# Side-chain substitutions in a minibinder against an acyl-CoA thioesterase

This site on an acyl-CoA thioesterase from Roseobacteraceae poses a mixed chemical problem. An exposed strand edge offers backbone hydrogen bonds, a neighboring helix presents aromatic rings, and a loop carries polar groups. A binder of 75 residues has to complement these surfaces with a single fold. Both the structures and the effects on binding are computed, not measured.

Target sequence: MDDVFQHTIKVLFQHCDPAGIVFYPRYFEMVNQTVEEWHEVGLGHSFAQMHLERGHGVPTVSIGAEFSAPSKMGDVLTWRLHVTKLGRTSAHLHVEAHCAEELRMTATPVLVSVDMSTGRPVPWPDAMRSRITTFLQSKQL

Starting binder: MPRVRLRASDPDGKRALENARRAFRGRAAVDPDGELVVELEASHADVIAAFLAGESVASPFRLEIEFLRDDLRPD

Folding the sequences together gives this model.
Amino acid sequence: MDDVFQHTIKVLFQHCDPAGIVFYPRYFEMVNQTVEEWHEVGLGHSFAQMHLERGHGVPTVSIGAEFSAPSKMGDVLTWRLHVTKLGRTSAHLHVEAHCAEELRMTATPVLVSVDMSTGRPVPWPDAMRSRITTFLQSKQL
Amino acid sequence: MPRVRLRASDPDGKRALENARRAFRGRAAVDPDGELVVELEASHADVIAAFLAGESVASPFRLEIEFLRDDLRPD
């Protein structure tokens, strides 16, 4: 059983400064993409369907970021995501990017489950919560 | 108006925060551990745009960002 969501993002010209090194704010966009792909592929619920069918949003309320080593144009970044804590209305995520086996970026987003019609926190829907739990790493200290 | 709190402790992170503070006329304080704390009236997109207007950094550094929503607290 795999408790980590994974996908890849290739570093393109658009991500880089004139020296061909990823400009750090672009990593936040890649983290956002990883979280959205996790919902759609890992949890089975696209953001479009969550918003359009259920009025369910998952805004990020905080994010820590560590930029560990530079990435360059042409690098293929492997993004890995797991859940470190799952509350009734929140989820704490751990997201890393590696190129080969070198750590490039770490992010710790915190999401809150929200009913978009009221703007208030709501419990994760039961089916979604069950799927989120499959990504919860209890072994990592 | 959306509010954001930013934190950094290393030189490159502090420089990024100070650039964002100036762009949005934010408030800054340094805590006893030397951590720079900046508060802005800005959206998430505004913060990213402020970082993109700054300088590229190749050295390791860290940032912490809180999007202050009075009605949202993690549990």

In the starting model, the binder's fourth strand pairs with the target's strand edge, its second helix covers target Y24, P25 and F28, and its tail reaches target R88 to S90. Each variant carries substitutions in the binder and is compared with the template, the best design up to that point.

## E to K at position 64

This substitution makes predicted binding much weaker. Binder E64, in the pairing strand, only grazes target I63 and G64, yet the variant has no reliable pose. Charge reversal may matter, but such slight contacts do not explain the result.

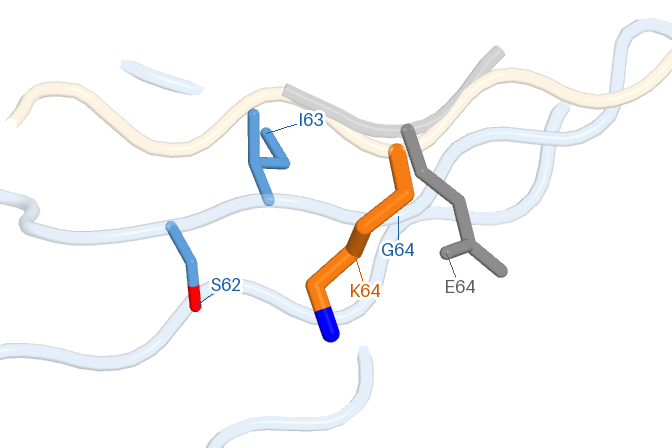
E to K at position 64 near target S62, I63 and G64, with the old side chain gray, the new one orange and target residues blue. Each close-up shows one of several predicted models, with close polar atoms joined by dashes; the text follows the consensus of the predictions, so the two can differ.

## G to S at position 26 and E to R at position 64

The calculation strongly disfavors this pair. Binder position 26, in a loop, stays off the interface. The new R64 hydrogen-bonds to target S62 and T108 and lies against G64, but binder I48 and L63 lose target F28, and binder F67 loses T60. The new polar contacts apparently do not repay the lost packing.

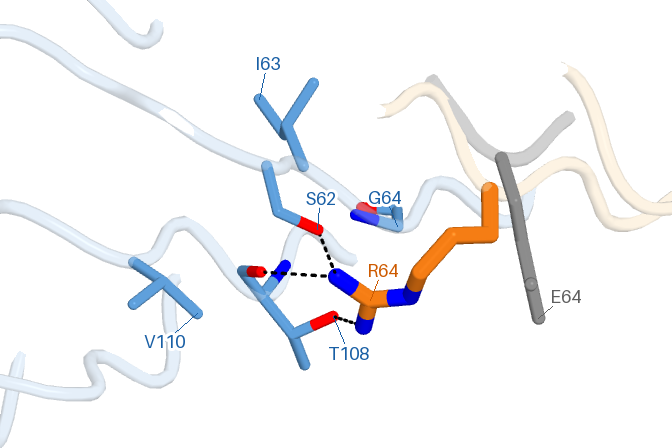
E to R at position 64, with target S62, G64 and T108.

## L to F at position 63 and L to N at position 72

Predicted binding is far weaker, with no dependable pose. In the template, strand residue L63 rests on target F28 and F67, and tail residue L72 on target V61, V114 and P121. Extra bulk at the first hydrophobic patch or a polar amide at the second could be responsible.

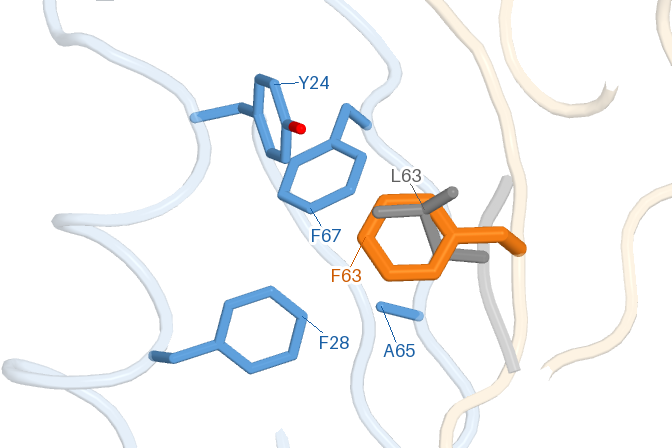
L to F at position 63, with target Y24, F28, A65 and F67.

## L to F at position 72

This change alone is strongly disfavored by the calculation, and the complex cannot be modelled with confidence. Phenylalanine keeps the position hydrophobic, so the patch at target V61, V114 and P121 seems to select for leucine's size and shape as well.

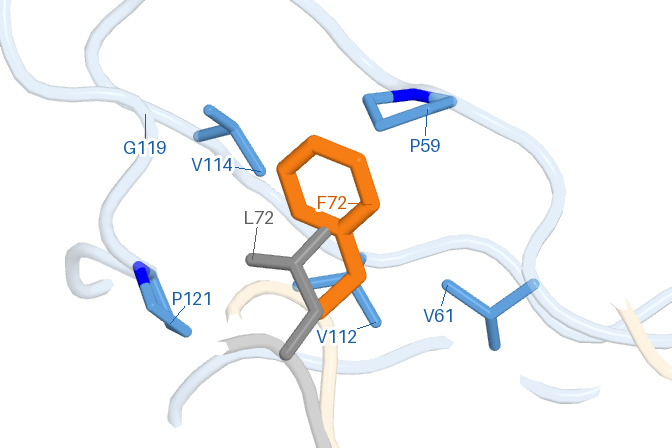
L to F at position 72, with target V61, V114 and P121.

## S to D at position 59 and L to F at position 63

The variant has much weaker predicted binding. Binder loop position 59 loses its light touch on target F67, while F63 keeps the leucine's contacts and adds packing on target A65. The binder helix appears to shift: A49 and A50 come into contact as I48 loses target F28 and F51 loses Y24 and P25. The larger ring may displace it, although neither substitution is isolated.

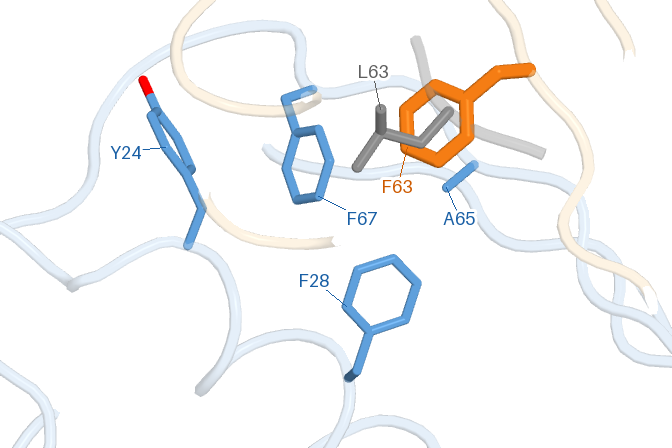
L to F at position 63, with target Y24, F28, A65 and F67.

## L to A at position 72 and R to V at position 73

Predicted binding is weaker with these tail substitutions. Neither new residue holds a steady contact, whereas binder L72 covered a hydrophobic patch and R73 brushed target V112. Binder P74 also loses target V61 and V110, and binder S56 its hydrogen bond to target D17. Alanine is probably too short to hold the tail in place.

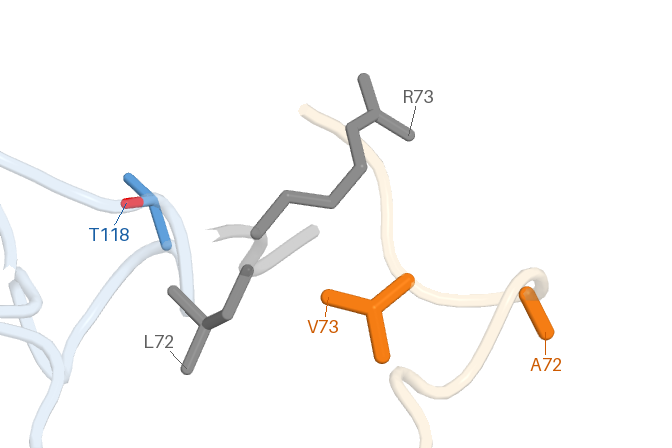
L to A at position 72 and R to V at position 73 near target T118, with the old binder laid onto the new pose.

## P to R at position 60 and E to D at position 66

The calculation weighs heavily against this variant and finds no convincing pose. Binder P60 sits on target S68 just before the pairing strand, and binder E66 has only marginal contact with target V61 and S62. Losing proline's rigidity or introducing aspartate, a poor strand former, could disturb the pairing.

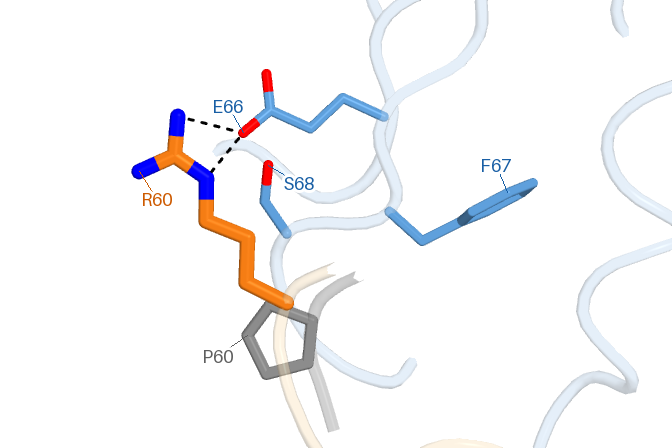
P to R at position 60, with target E66, F67 and S68.

## F to Y at position 61 and E to R at position 66

Together these make predicted binding much weaker and leave the pose uncertain. Binder F61 packs against target Y24 and F67 and forms a backbone hydrogen bond with the latter. A hydroxyl may fit poorly among those rings, but the charge reversal at 66 could also contribute.

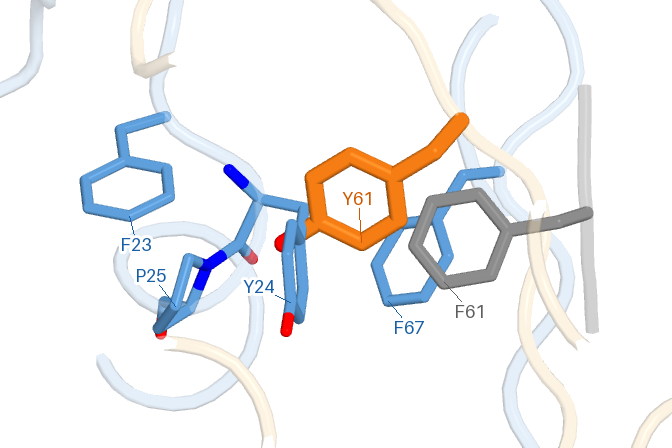
F to Y at position 61 near target Y24 and F67, with the variant laid onto the earlier design's pose.

## V to I at position 57 and D to G at position 71

Predicted binding is stronger, and both loop substitutions enter the template. Binder I57 packs on target Y24 as valine did, now with an extra carbon. Binder G71 skims target P121, where aspartate skimmed both G119 and P121, and binder S59 settles onto target F67. Fuller packing or a more flexible tail could account for the gain, and the two cannot be separated.

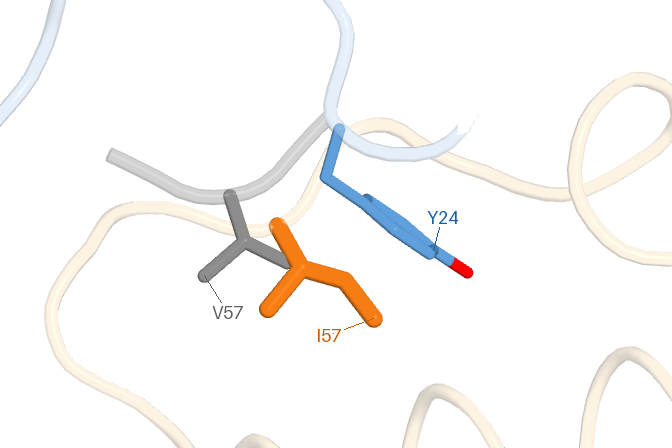
V to I at position 57, with target Y24.

## G to I at position 54 and P to W at position 74

This combination is strongly disfavored by the calculation. Binder loop position 54 loses its faint contact with target F23, and W74 trades the proline's contact with target V110 for V61, V112 and P121. Elsewhere, binder F51 loses target F28, L52 loses R26 and S59 loses F67. The added bulk may unseat the rest of the interface.

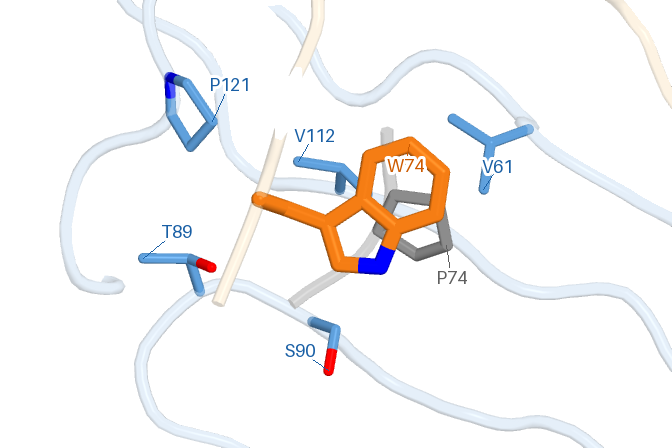
P to W at position 74 near target V61, V112 and P121, with the old binder laid onto the new pose.

## I to S at position 48

Serine gives weaker predicted binding. Binder I48 extends from the second helix onto target F28 and E29, whereas S48 makes no lasting contact. A small polar side chain presumably leaves that part of the aromatic surface uncovered.

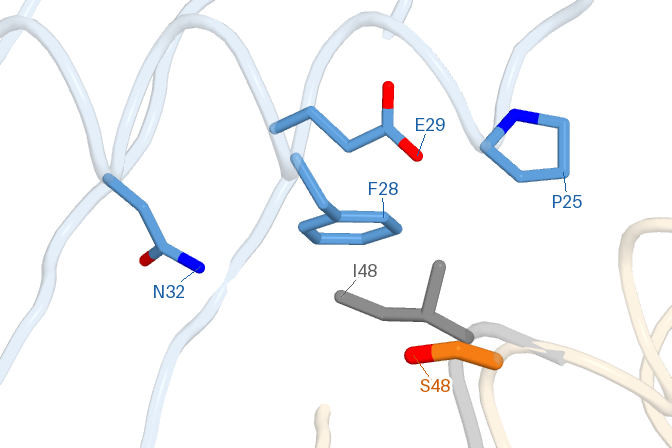
I to S at position 48, with target F28 and E29.

## F to H at position 61

With histidine, predicted binding is far weaker and no reliable pose emerges. The ring is smaller and more polar than phenylalanine's, which suggests that target Y24 and F67 need a full-sized, nonpolar partner.

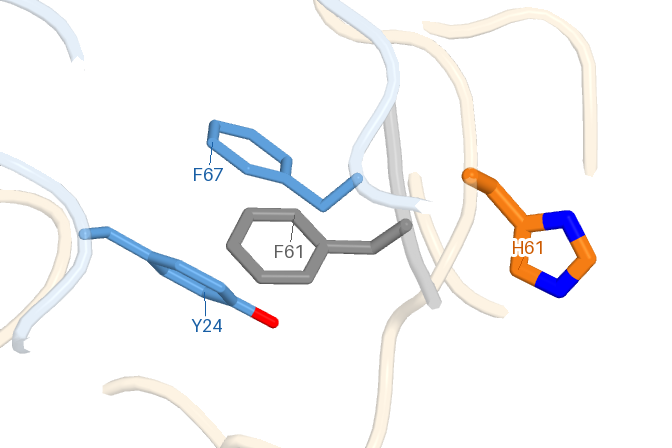
F to H at position 61, with target Y24 and F67.

## E to L at position 64 and P to I at position 74

The calculation strongly disfavors the pair and cannot place the binder confidently. Binder E64 loses its charge, while P74, which rests on target V110, loses the ring that constrains the tail. Either change could outweigh the added hydrophobic surface.

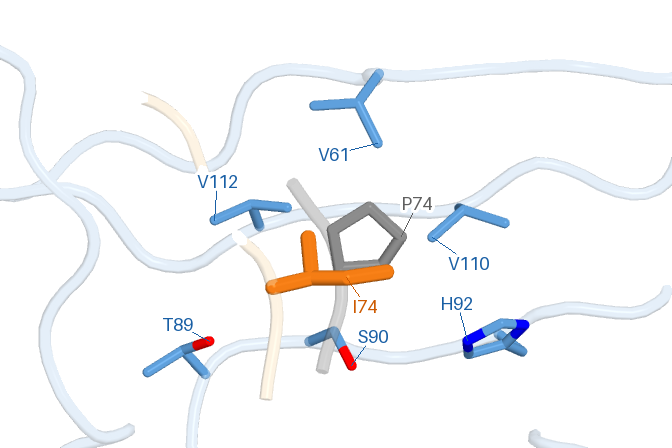
P to I at position 74, with target V61, V110 and V112.

## S to N at position 59 and F to Y at position 61

Much weaker predicted binding results, without a trustworthy pose. Binder S59 fits against target F67 and A69, next to binder F61. Both replacements put larger side chains with polar ends beside target F67, where there may be little room for them.

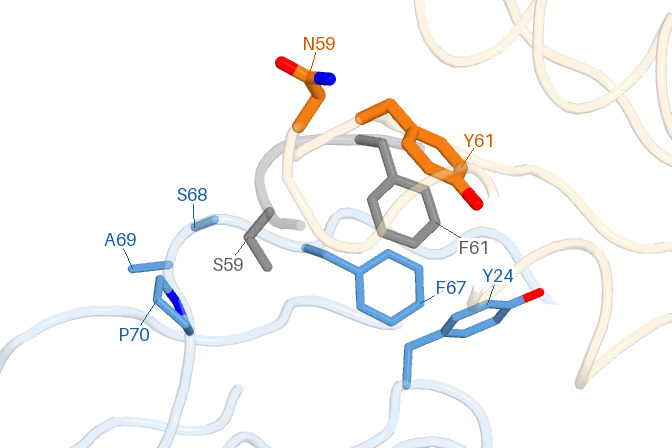
S to N at position 59 and F to Y at position 61, with target Y24, F67 and A69.

## F to Y at position 61 and D to K at position 75

This variant is heavily disfavored by the calculation and has no well-defined pose. In the template, the binder's terminal D75 hydrogen-bonds to the backbone of target R88, T89 and S90 and to the hydroxyls of T89 and S90. Lysine cannot accept hydrogen bonds as a carboxylate does, though the accompanying tyrosine prevents a clean attribution.

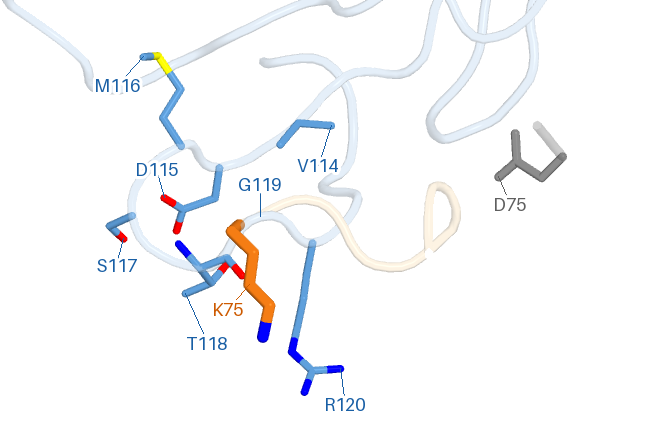
D to K at position 75 near target V114 to R120, with the variant laid onto the earlier design's pose.

## E to D at position 64 and E to G at position 66

Predicted binding is far weaker, and the pose is unresolved. Both binder glutamates make only glancing contact with the target strand, so lost contacts offer little explanation. Aspartate and glycine form strands less readily and may destabilize the pairing edge.

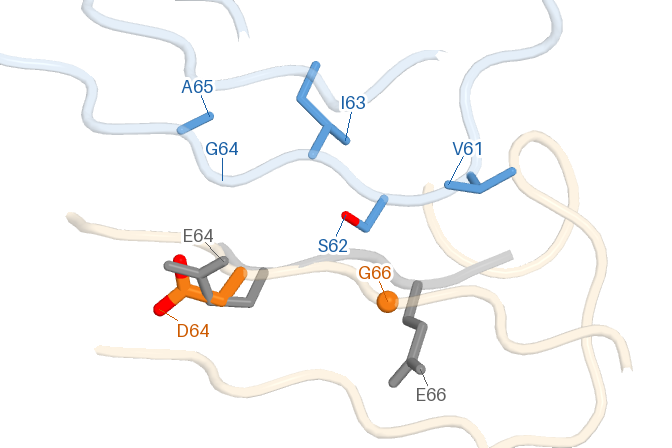
E to D at position 64 and E to G at position 66, with target V61 to A65.

## F to I at position 51 and F to I at position 61

The calculation strongly disfavors this double substitution and yields no credible pose. Binder F51 covers target Y24, P25 and F28 from the helix, while F61 meets target Y24 and F67 from the strand. Isoleucine is hydrophobic but probably cannot reproduce the broad, flat packing of one or both rings.

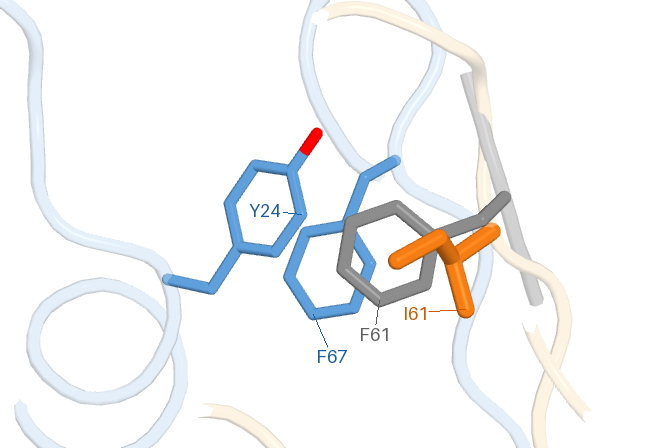
F to I at position 61, with target Y24 and F67.

## H to Y at position 44

The calculation favors this substitution, which joins the template. Binder H44, in the second helix, hydrogen-bonds to target N32. Y44 retains a hydrogen bond to that residue and also packs on target N32 and T60. The larger ring seems to add surface contact while still satisfying a polar partner.

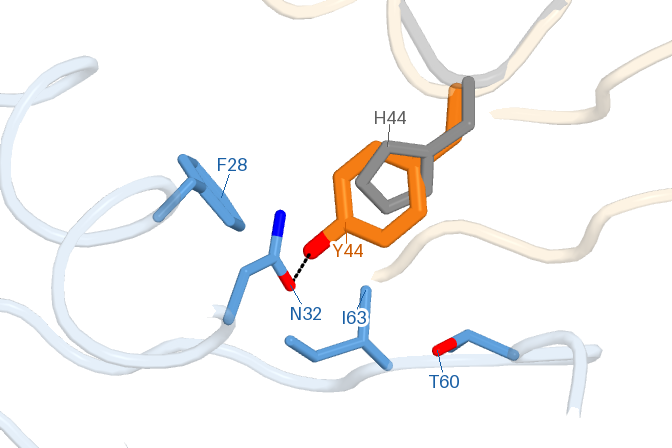
H to Y at position 44, with target F28, N32 and T60.

## G to S at position 54 and F to Y at position 67

Predicted binding is weaker than the template's. Binder S54 only brushes target F23 and Y24. In the strand, binder Y67 keeps the phenylalanine's contacts with target T60 and V61 and adds S62, but binder Y44 loses target T60 and F51 loses F28. The tyrosines may compete near T60, although an effect of the loop change is not excluded.

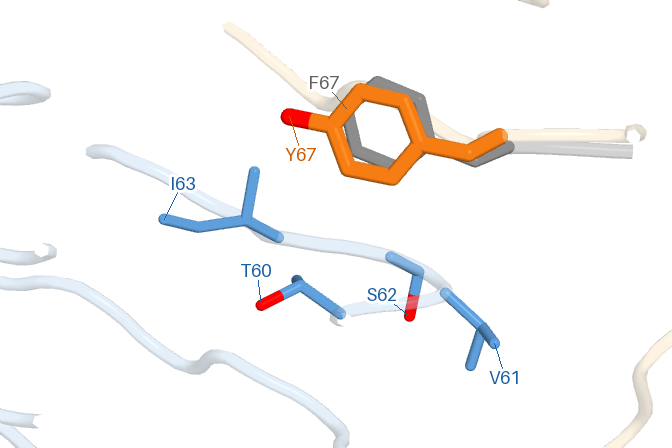
F to Y at position 67, with target T60, V61 and S62.

## The resulting design and the preferences of the site

The best design carries H to Y at position 44, V to I at position 57 and D to G at position 71. Its predicted binding is much stronger than that of the starting binder, and its interface is modelled with confidence.

Final binder: MPRVRLRASDPDGKRALENARRAFRGRAAVDPDGELVVELEASYADVIAAFLAGESIASPFRLEIEFLRDGLRPD

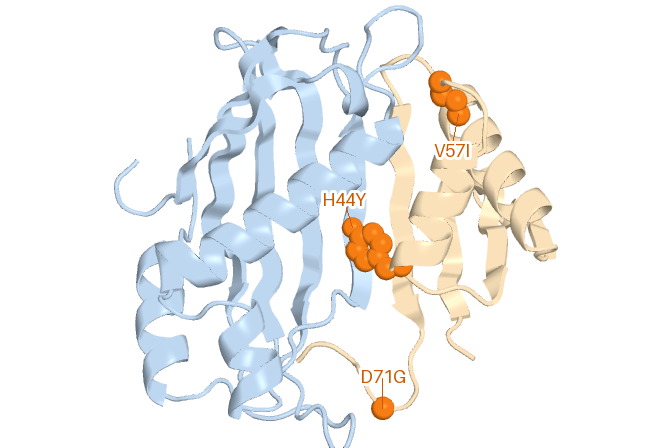
The whole final complex, with the target pale blue, the binder pale orange and side chains that differ from the start as orange spheres.

The predictions favor a binder whose F61, L63, I65 and F67 pair through their backbones with target F67, A65, I63 and V61, respectively. Around target Y24, F28 and F67, they favor closely fitted nonpolar side chains, with single substitutions supporting phenylalanine at binder position 61 and isoleucine at 48. Binder F51, L52 and I57 complete this cover. Beside target N32 and T60, tyrosine at binder position 44 supplies both a hydrogen bond and packing.

In the tail, the preferred arrangement has leucine at 72 on the patch around target V61, proline at 74, and aspartate at 75 hydrogen-bonding to target R88 to S90. Glycine at 71 is favored together with isoleucine at 57. Of these positions, only 72 is tested alone.

The calculation argues against polar replacements on the aromatic surface, extra bulk in the tail, and changes to binder E64 and E66, despite their slight contact, although E66 is never changed alone. It also disfavors variants that gain local contacts while loosening the binder's hold on target Y24 and F28.